# An antibody Fv interface with a Spiroplasma DUF370 protein

The target is a DUF370 domain-containing protein from Spiroplasma, and the sequence shown may be a single domain of it. The binder is an antibody Fv, with a heavy chain (HC) and a light chain (LC).

Target sequence: MGYYYQHSLGFSFHCLQRIRERIPAFTNENDWIIKEKIIKMIDNSSDRIETTKNLYIKLDNLKGNLYVVVTKHTRLIVTVTPMRPEKLLDIITRN

Starting Fv: VH: QITLKESGPTLVKPTQTLTLTCTVSGFSLTSYSVHWIRQPPGKALEWLGVIQSNGKKHYNAAFMSRLTITKDNSKNQVVLTMNNMDPVDTATYYCARNKENYSVMEYWGQGTLVTVSS VL: DIQMTQSPSSLSASVGDRVTITCKASQDVYAFLAWYQQKPGKAPKLLIYDASTRHTGVPDRFSGSGYGTDFTFTISSLQPEDIATYFCQQYLQFPFTFGQGTKLEIK

Modelled complex:
Amino acid sequence: MGYYYQHSLGFSFHCLQRIRERIPAFTNENDWIIKEKIIKMIDNSSDRIETTKNLYIKLDNLKGNLYVVVTKHTRLIVTVTPMRPEKLLDIITRN
Amino acid sequence: QITLKESGPTLVKPTQTLTLTCTVSGFSLTSYSVHWIRQPPGKALEWLGVIQSNGKKHYNAAFMSRLTITKDNSKNQVVLTMNNMDPVDTATYYCARNKENYSVMEYWGQGTLVTVSS
Amino acid sequence: DIQMTQSPSSLSASVGDRVTITCKASQDVYAFLAWYQQKPGKAPKLLIYDASTRHTGVPDRFSGSGYGTDFTFTISSLQPEDIATYFCQQYLQFPFTFGQGTKLEIK
């Protein structure tokens, strides 16, 4: 079940680099393990913000108010980034 | 064979600086993280910090003002320095290496008891 | 910081008994949970990681389960050599934090 579930979202090399940089406890995890853990985290996410092009999914319970950014067209997680309240509001109001 | 061994003083006076050395064998410090953990007598384990394979460090905020972790990759040594020791810092101090591809601590040193008293 | 609370704090059981220890996280740690065994005077030994995966060489009587905030560690048939203190630990984020421990004794 996890194998097929994971193939619905892709991970860019850039995204995996950002995950290791911004979630320091994941730095030593291999790509496969990181992907499985991130998928489980986004499945349980409390906050999803959808725009025309992107889906922003909060990684709950982590320091830094981190969100994964999914490009809807490609279903690719392109980055993991901290979001300040001002940036979140801008995203919401422009949608 | 993978080993870690803590060495340093077993008795420290209050206000003094503790320096402990973790000497590792069987793996490279450029490939694995080394954590420092302590255990006060009869109490829970407390994570102090980590020095990662790339040299980046993370400290428990509770100790950050007086804690330094450094390493020398060529000497296979990781060094813990803790300033301004107090009797409440009496504990067994461990160094530990992560499991390959995971952040869990697979290999632990035997630990060294450090007593802080007058 | 994520607080880890174990229960019970101590437990006495007979050889052959099924032993269950629980661990509760103060916030969702997903599956980033490990269980360690610590015998008197020794360093901790890793038993379970990712909540339910046995570490290499760990007997199959040791198991773990759970996800999120509630975790269970089980010894299916207690052996004399299992006298130890058992700790859970979260590794979702720094600082890594440990449960207070459960001291297991044989009747």

The site includes helical target residues Pro24 to Thr27, Ile33, Lys37, Lys40 and Met41, and loop residues Ile23, Asn28 to Asn30, and Leu59 to Lys63. Numbering runs sequentially along each chain. Binder residues carry the label HC or LC, and unlabelled residues belong to the target.

All structures and binding effects described here are computed, not measured. Each trial makes one substitution in the incumbent, the best design so far, and is judged against it.

## The CDR3 loops and CDR-L1

Trial 1 changes HC Ser103 to Gly, which is computed to be unfavorable. The serine, in CDR-H3, hydrogen bonds to the backbone of target Ala25, and the glycine variant cannot be placed reliably on the target. Loss of the hydroxyl and a more flexible loop may both contribute.

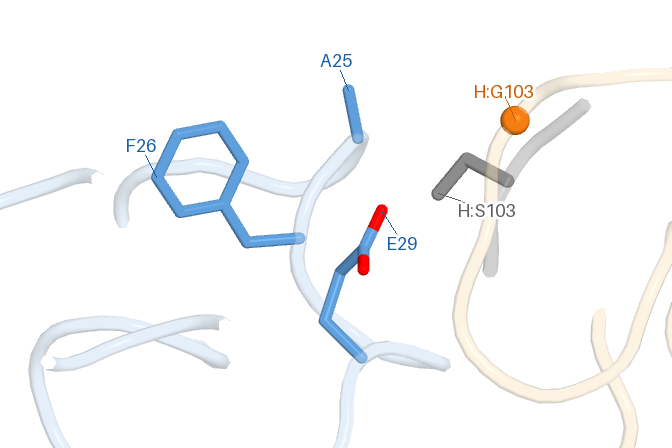
HC Ser103 to Gly is overlaid on the incumbent's pose near target Ala25, Phe26 and Glu29, with the old side chain gray, the new residue orange and the target residues blue. These views use one predicted model apiece and draw its polar contacts as dashes; the text counts only contacts that most of the models share.

In trial 2, LC Phe96 to Gln is expected to hurt. This CDR-L3 ring rests against target Ala25, whereas glutamine leaves the binding mode uncertain. A flexible, polar amide is probably a poor replacement for a ring on this nonpolar surface.

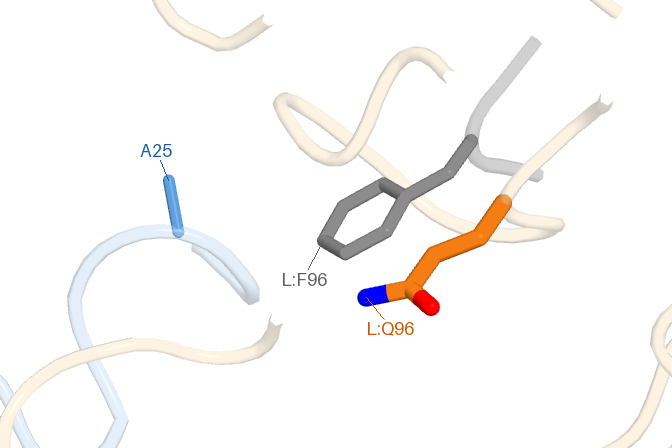
LC Phe96 to Gln is shown beside target Ala25.

Trial 3, LC Ala31 to Glu, is computed to be strongly favorable. The alanine in CDR-L1 makes no steady contact, while the longer glutamate lies against target Lys37, where its negative charge plausibly complements the lysine. Elsewhere, HC Ser103 gains hydrogen bonds to target Asn28 and the Pro24 backbone, and LC Asp28 meets Asn61. Packing is lost between HC His58 and Pro24, HC Asn101 and Asn30, and LC Phe96 and Ala25. The variant becomes the incumbent, carrying LC Glu31 forward.

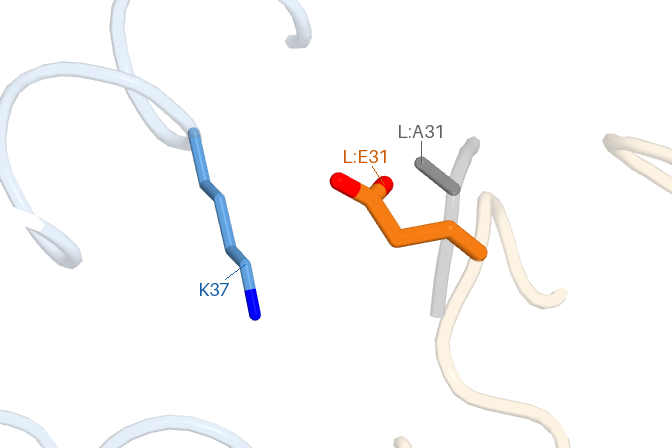
LC Ala31 to Glu is shown beside target Lys37.

LC Pro95 to Trp, in trial 4, is expected to hurt greatly. The proline only grazes target Lys63, yet the tryptophan variant has no dependable modelled pose. So light a contact does not explain the loss, and the proline may instead serve to hold CDR-L3 in shape.

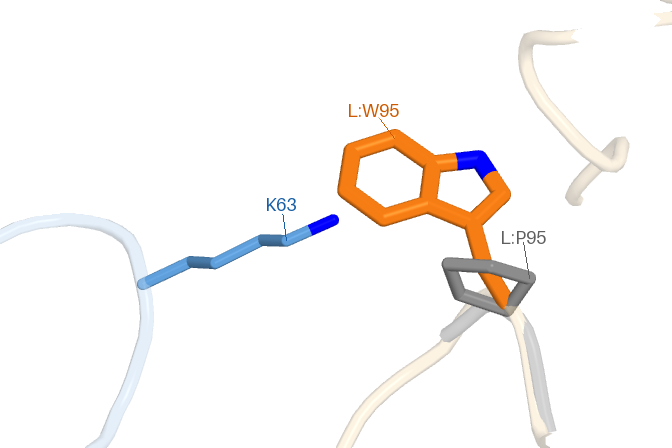
LC Pro95 to Trp is overlaid on the incumbent's pose near target Lys63.

## The nonpolar patch and its border

Trial 5 takes LC Phe32 to Tyr and is computed to be strongly unfavorable. Either ring in this CDR-L1 position contacts target Ala25, Phe26 and Lys37, so the direct contacts do not account for the difference. The losses lie elsewhere: HC Asn98 leaves Asn28, HC Tyr102 leaves Ile33, and LC Glu31 leaves Lys37. Making room for the added hydroxyl may shift the surrounding interface.

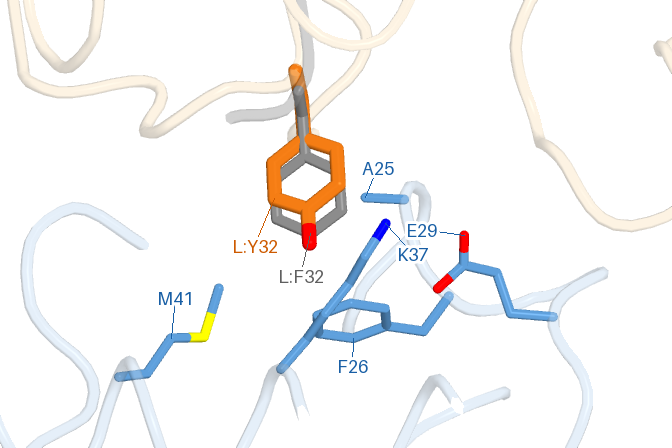
LC Phe32 to Tyr is shown among target Ala25, Phe26, Glu29, Lys37 and Met41.

In trial 6, HC Asn98 to Gln is expected to hurt severely. The CDR-H3 asparagine sits against target Asn28, and with glutamine the complex is no longer predicted with confidence. Because the amide is retained and the side chain is only a methylene longer, the position appears sensitive to length and shape.

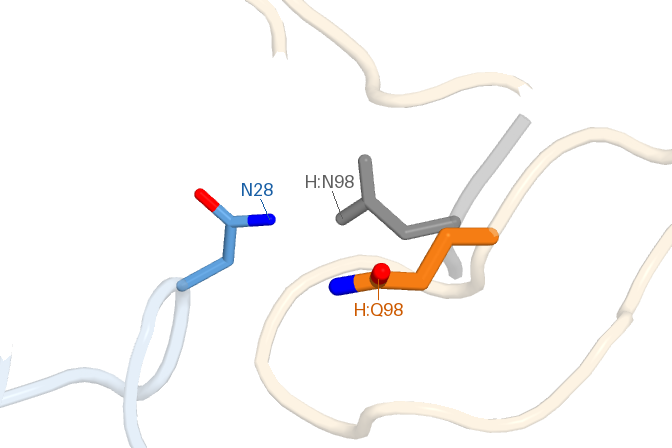
HC Asn98 to Gln is shown beside target Asn28.

Changing LC Tyr30 to Ile in trial 7 is computed to be highly unfavorable. This CDR-L1 tyrosine lies against target Met41 and hydrogen bonds to the Asp60 backbone, linking a helix and a loop of the site. The isoleucine variant yields no trustworthy pose. Although hydrophobic, isoleucine lacks the hydroxyl and probably the reach to span these parts of the target.

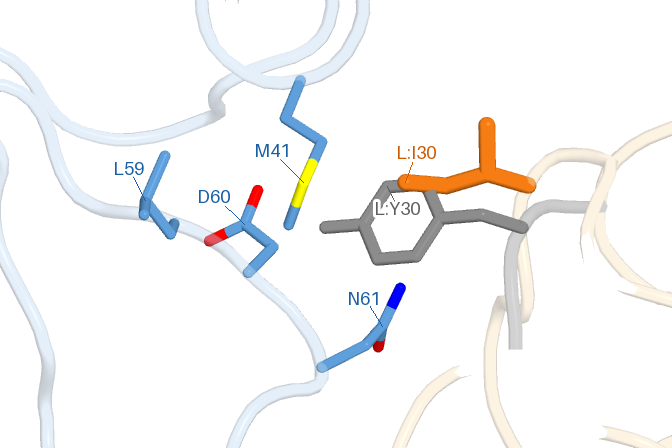
LC Tyr30 to Ile is shown with target Met41, Leu59, Asp60 and Asn61.

Trial 8, LC Phe32 to Met, is expected to hurt greatly. The ring's packing against target Ala25, Phe26 and Lys37 gives way to a poorly defined complex. Together with the tyrosine result, this suggests that neither hydrophobicity nor aromaticity alone is enough, and that the site prefers the shape of a plain phenyl ring.

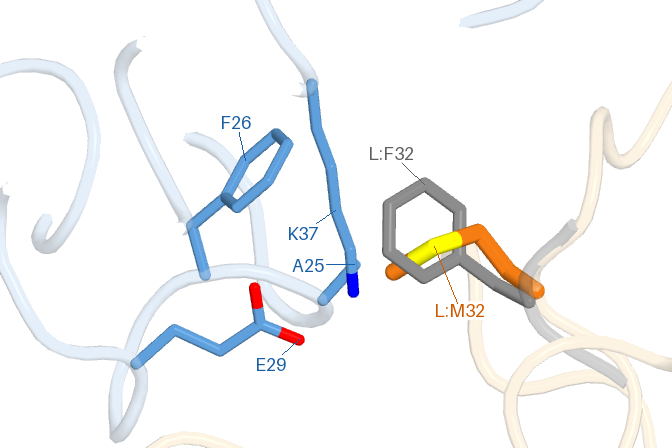
LC Phe32 to Met is overlaid on the incumbent's pose near target Ala25, Phe26, Glu29 and Lys37.

In trial 9, LC Phe96 to Met is computed to be strongly unfavorable. In the current incumbent the ring contacts target Pro24, and no reliable contacts can be assigned to the methionine. Both polar and nonpolar flexible side chains fall short here, which points to a need for the ring's rigid bulk.

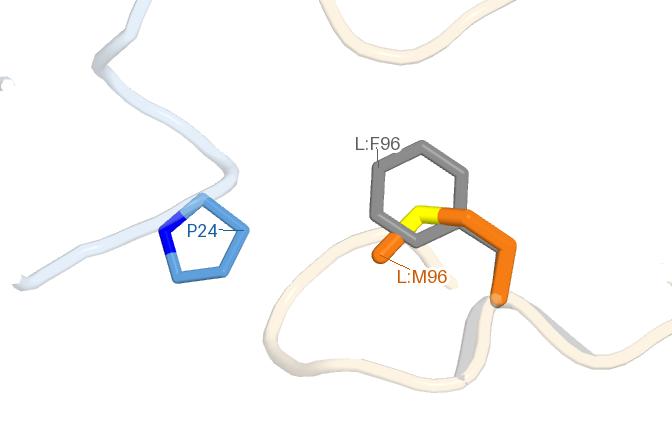
LC Phe96 to Met is overlaid on the incumbent's pose near target Pro24.

## The HC loops around target Asn28

Trial 10 changes HC Ser33 to Pro, which is expected to hurt. The CDR-H1 serine hydrogen bonds to target Asn28, while proline merely rests against it. HC Ser103 also loses its hydrogen bond to Asn28, and packing lapses between LC Glu31 and Lys37 and between LC Gln93 and Lys63. The target's amide seems better served by a polar partner than by nonpolar contact alone.

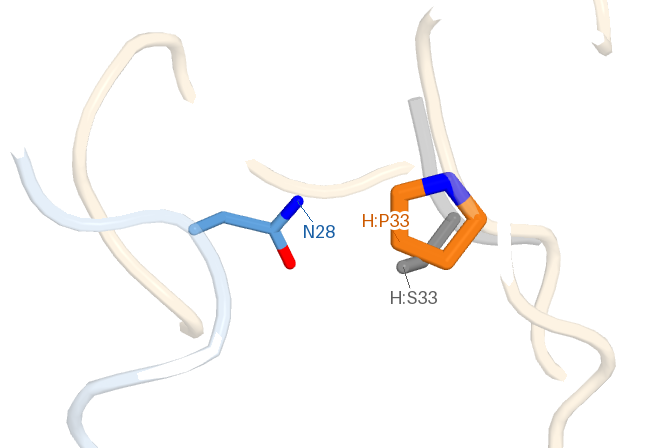
HC Ser33 to Pro is shown beside target Asn28.

HC Asn98 to Ile, in trial 11, is computed to be highly unfavorable. Where asparagine contacts target Asn28, the branched, nonpolar isoleucine leaves the Fv without a well-defined placement. Since glutamine is also poorly tolerated, the position probably needs a side chain that is both short and polar.

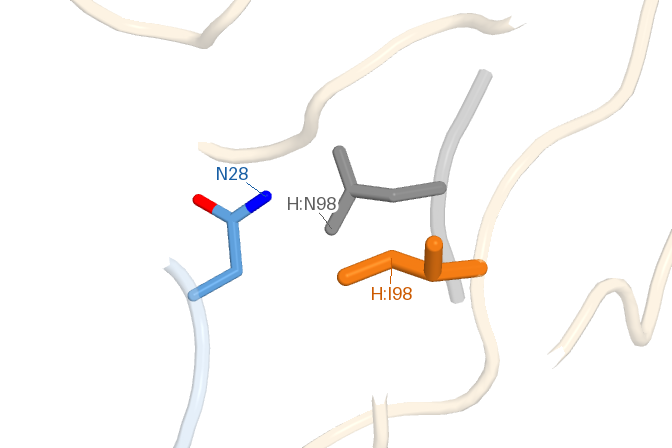
HC Asn98 to Ile is shown beside target Asn28.

In trial 12, HC Tyr102 to Phe is expected to hurt. The CDR-H3 tyrosine lies against target Glu29 and Ile33, but phenylalanine only brushes these residues, Asn28 and Lys37. LC Gln93 also loses its packing with Lys63. The hydroxyl may help seat the ring on this partly polar surface, although no hydrogen bond from it to the target is seen.

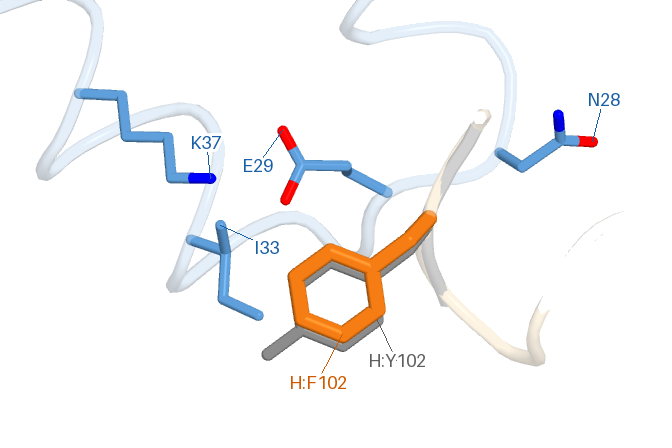
HC Tyr102 to Phe is shown with target Asn28, Glu29, Ile33 and Lys37.

## The LC face of the interface

Trial 13 takes LC Asp50 to Tyr and is computed to be favorable. The CDR-L2 aspartate forms a salt bridge with target Lys37 but also sits close to the like charge of Glu29. Tyrosine hydrogen bonds to Glu29 and lies against Lys37, so relief of repulsion and the new contacts plausibly outweigh the lost salt bridge. HC Ser103 meanwhile trades its bond to the Asn28 side chain for hydrogen bonds to the Thr27 and Asn28 backbone, and its own backbone bonds to Glu29. This variant, with LC Glu31 and LC Tyr50, becomes the incumbent.

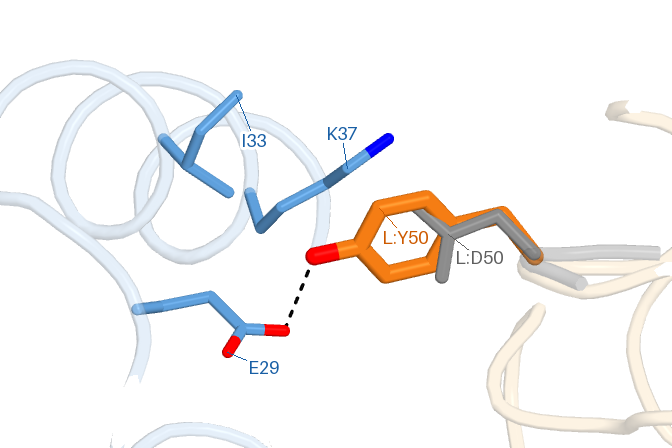
LC Asp50 to Tyr is shown with target Glu29, Ile33 and Lys37.

In trial 14, LC Phe94 to Val is expected to hurt severely. This CDR-L3 residue sets its ring against target Pro24 and hydrogen bonds through its backbone to Lys63. With valine, the predicted arrangement is unreliable. The smaller, branched side chain probably covers the proline poorly and may also alter the loop's backbone.

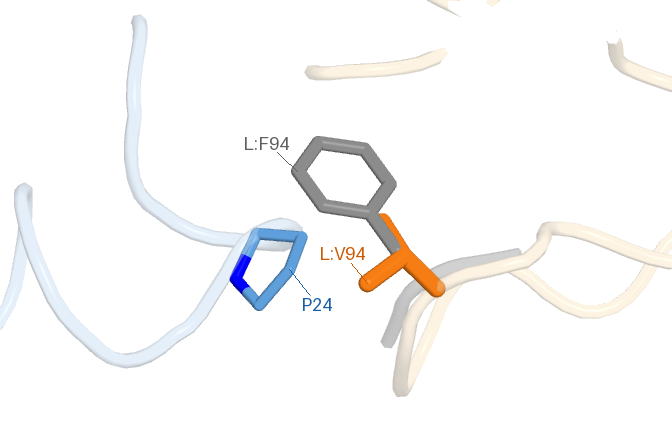
LC Phe94 to Val is overlaid on the incumbent's pose near target Pro24.

Trial 15, LC Phe32 to Ser, is computed to be unfavorable. Packing against target Ala25, Phe26 and Met41 is exchanged for a hydrogen bond to Lys37. HC Gln52 gains hydrogen bonds to Thr27 and the Pro24 backbone, and HC His58 meets Pro24. However, HC Tyr102 leaves Glu29, and HC Ser103 loses its Ala25 packing and its bond to the Pro24 backbone. The gains apparently do not make up for the phenyl ring's fit.

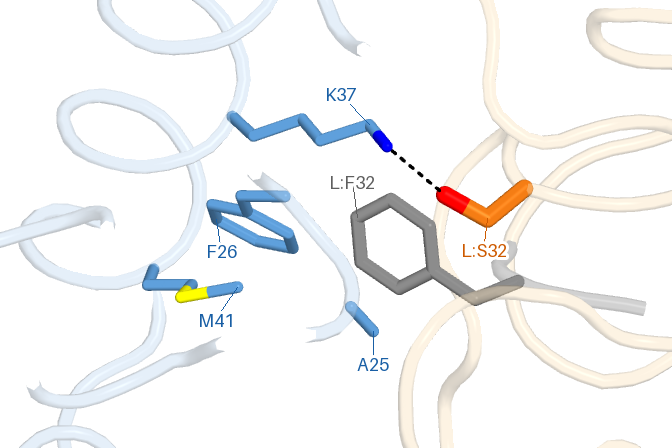
LC Phe32 to Ser is shown among target Ala25, Phe26, Lys37 and Met41.

Changing LC Tyr30 to Val in trial 16 is expected to hurt. Valine touches target Asn61 in place of the tyrosine's contacts with Met41 and the Asp60 backbone. LC Asp28 gains a hydrogen bond to Asn61, but LC Gln27 loses its bond to that residue's backbone, LC Phe32 leaves Met41, and the backbone bond between LC Tyr91 and Ala25 is lost. As with isoleucine, a shorter aliphatic side chain seems unable to bridge helix and loop.

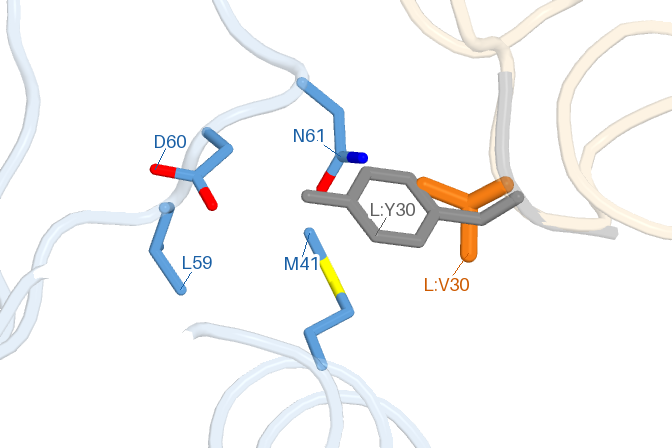
LC Tyr30 to Val is shown with target Met41, Leu59, Asp60 and Asn61.

## The interface as a whole

The best design overall comes from trial 13 and combines LC Ala31 to Glu with LC Asp50 to Tyr. Its binding is predicted to be far better than that of the starting Fv.

Final Fv: VH: QITLKESGPTLVKPTQTLTLTCTVSGFSLTSYSVHWIRQPPGKALEWLGVIQSNGKKHYNAAFMSRLTITKDNSKNQVVLTMNNMDPVDTATYYCARNKENYSVMEYWGQGTLVTVSS VL: DIQMTQSPSSLSASVGDRVTITCKASQDVYEFLAWYQQKPGKAPKLLIYYASTRHTGVPDRFSGSGYGTDFTFTISSLQPEDIATYFCQQYLQFPFTFGQGTKLEIK

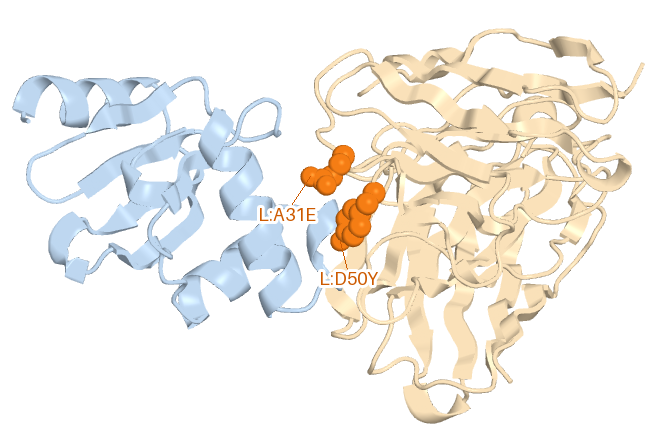
The final complex shows the target in pale blue and the Fv in pale orange, with the substituted side chains LC Glu31 and LC Tyr50 as orange spheres.

The predictions favor aromatic side chains over the target's nonpolar surface: LC Phe94 and LC Phe96 against Pro24, LC Phe32 against Ala25, Phe26 and Met41, and LC Tyr30 reaching from Met41 to the Asp60 backbone. Around target Asn28 and the neighbouring backbone, they favor the small polar residues HC Ser33, HC Asn98 and HC Ser103, with HC Tyr102 beside Glu29.

The predicted value of a charge depends on its neighbours. An acidic side chain suits LC position 31, where glutamate forms salt bridges with target Lys37 and Lys40 in the final model. At LC position 50, which faces both Lys37 and Glu29, a neutral ring that can hydrogen bond is preferred to aspartate.

The predictions argue against replacing the interface rings with smaller or more flexible side chains, adding a hydroxyl to LC Phe32, or removing the one on HC Tyr102. They also disfavor lengthening HC Asn98, stripping polar groups from the small HC residues, and putting a bulky residue in place of LC Pro95.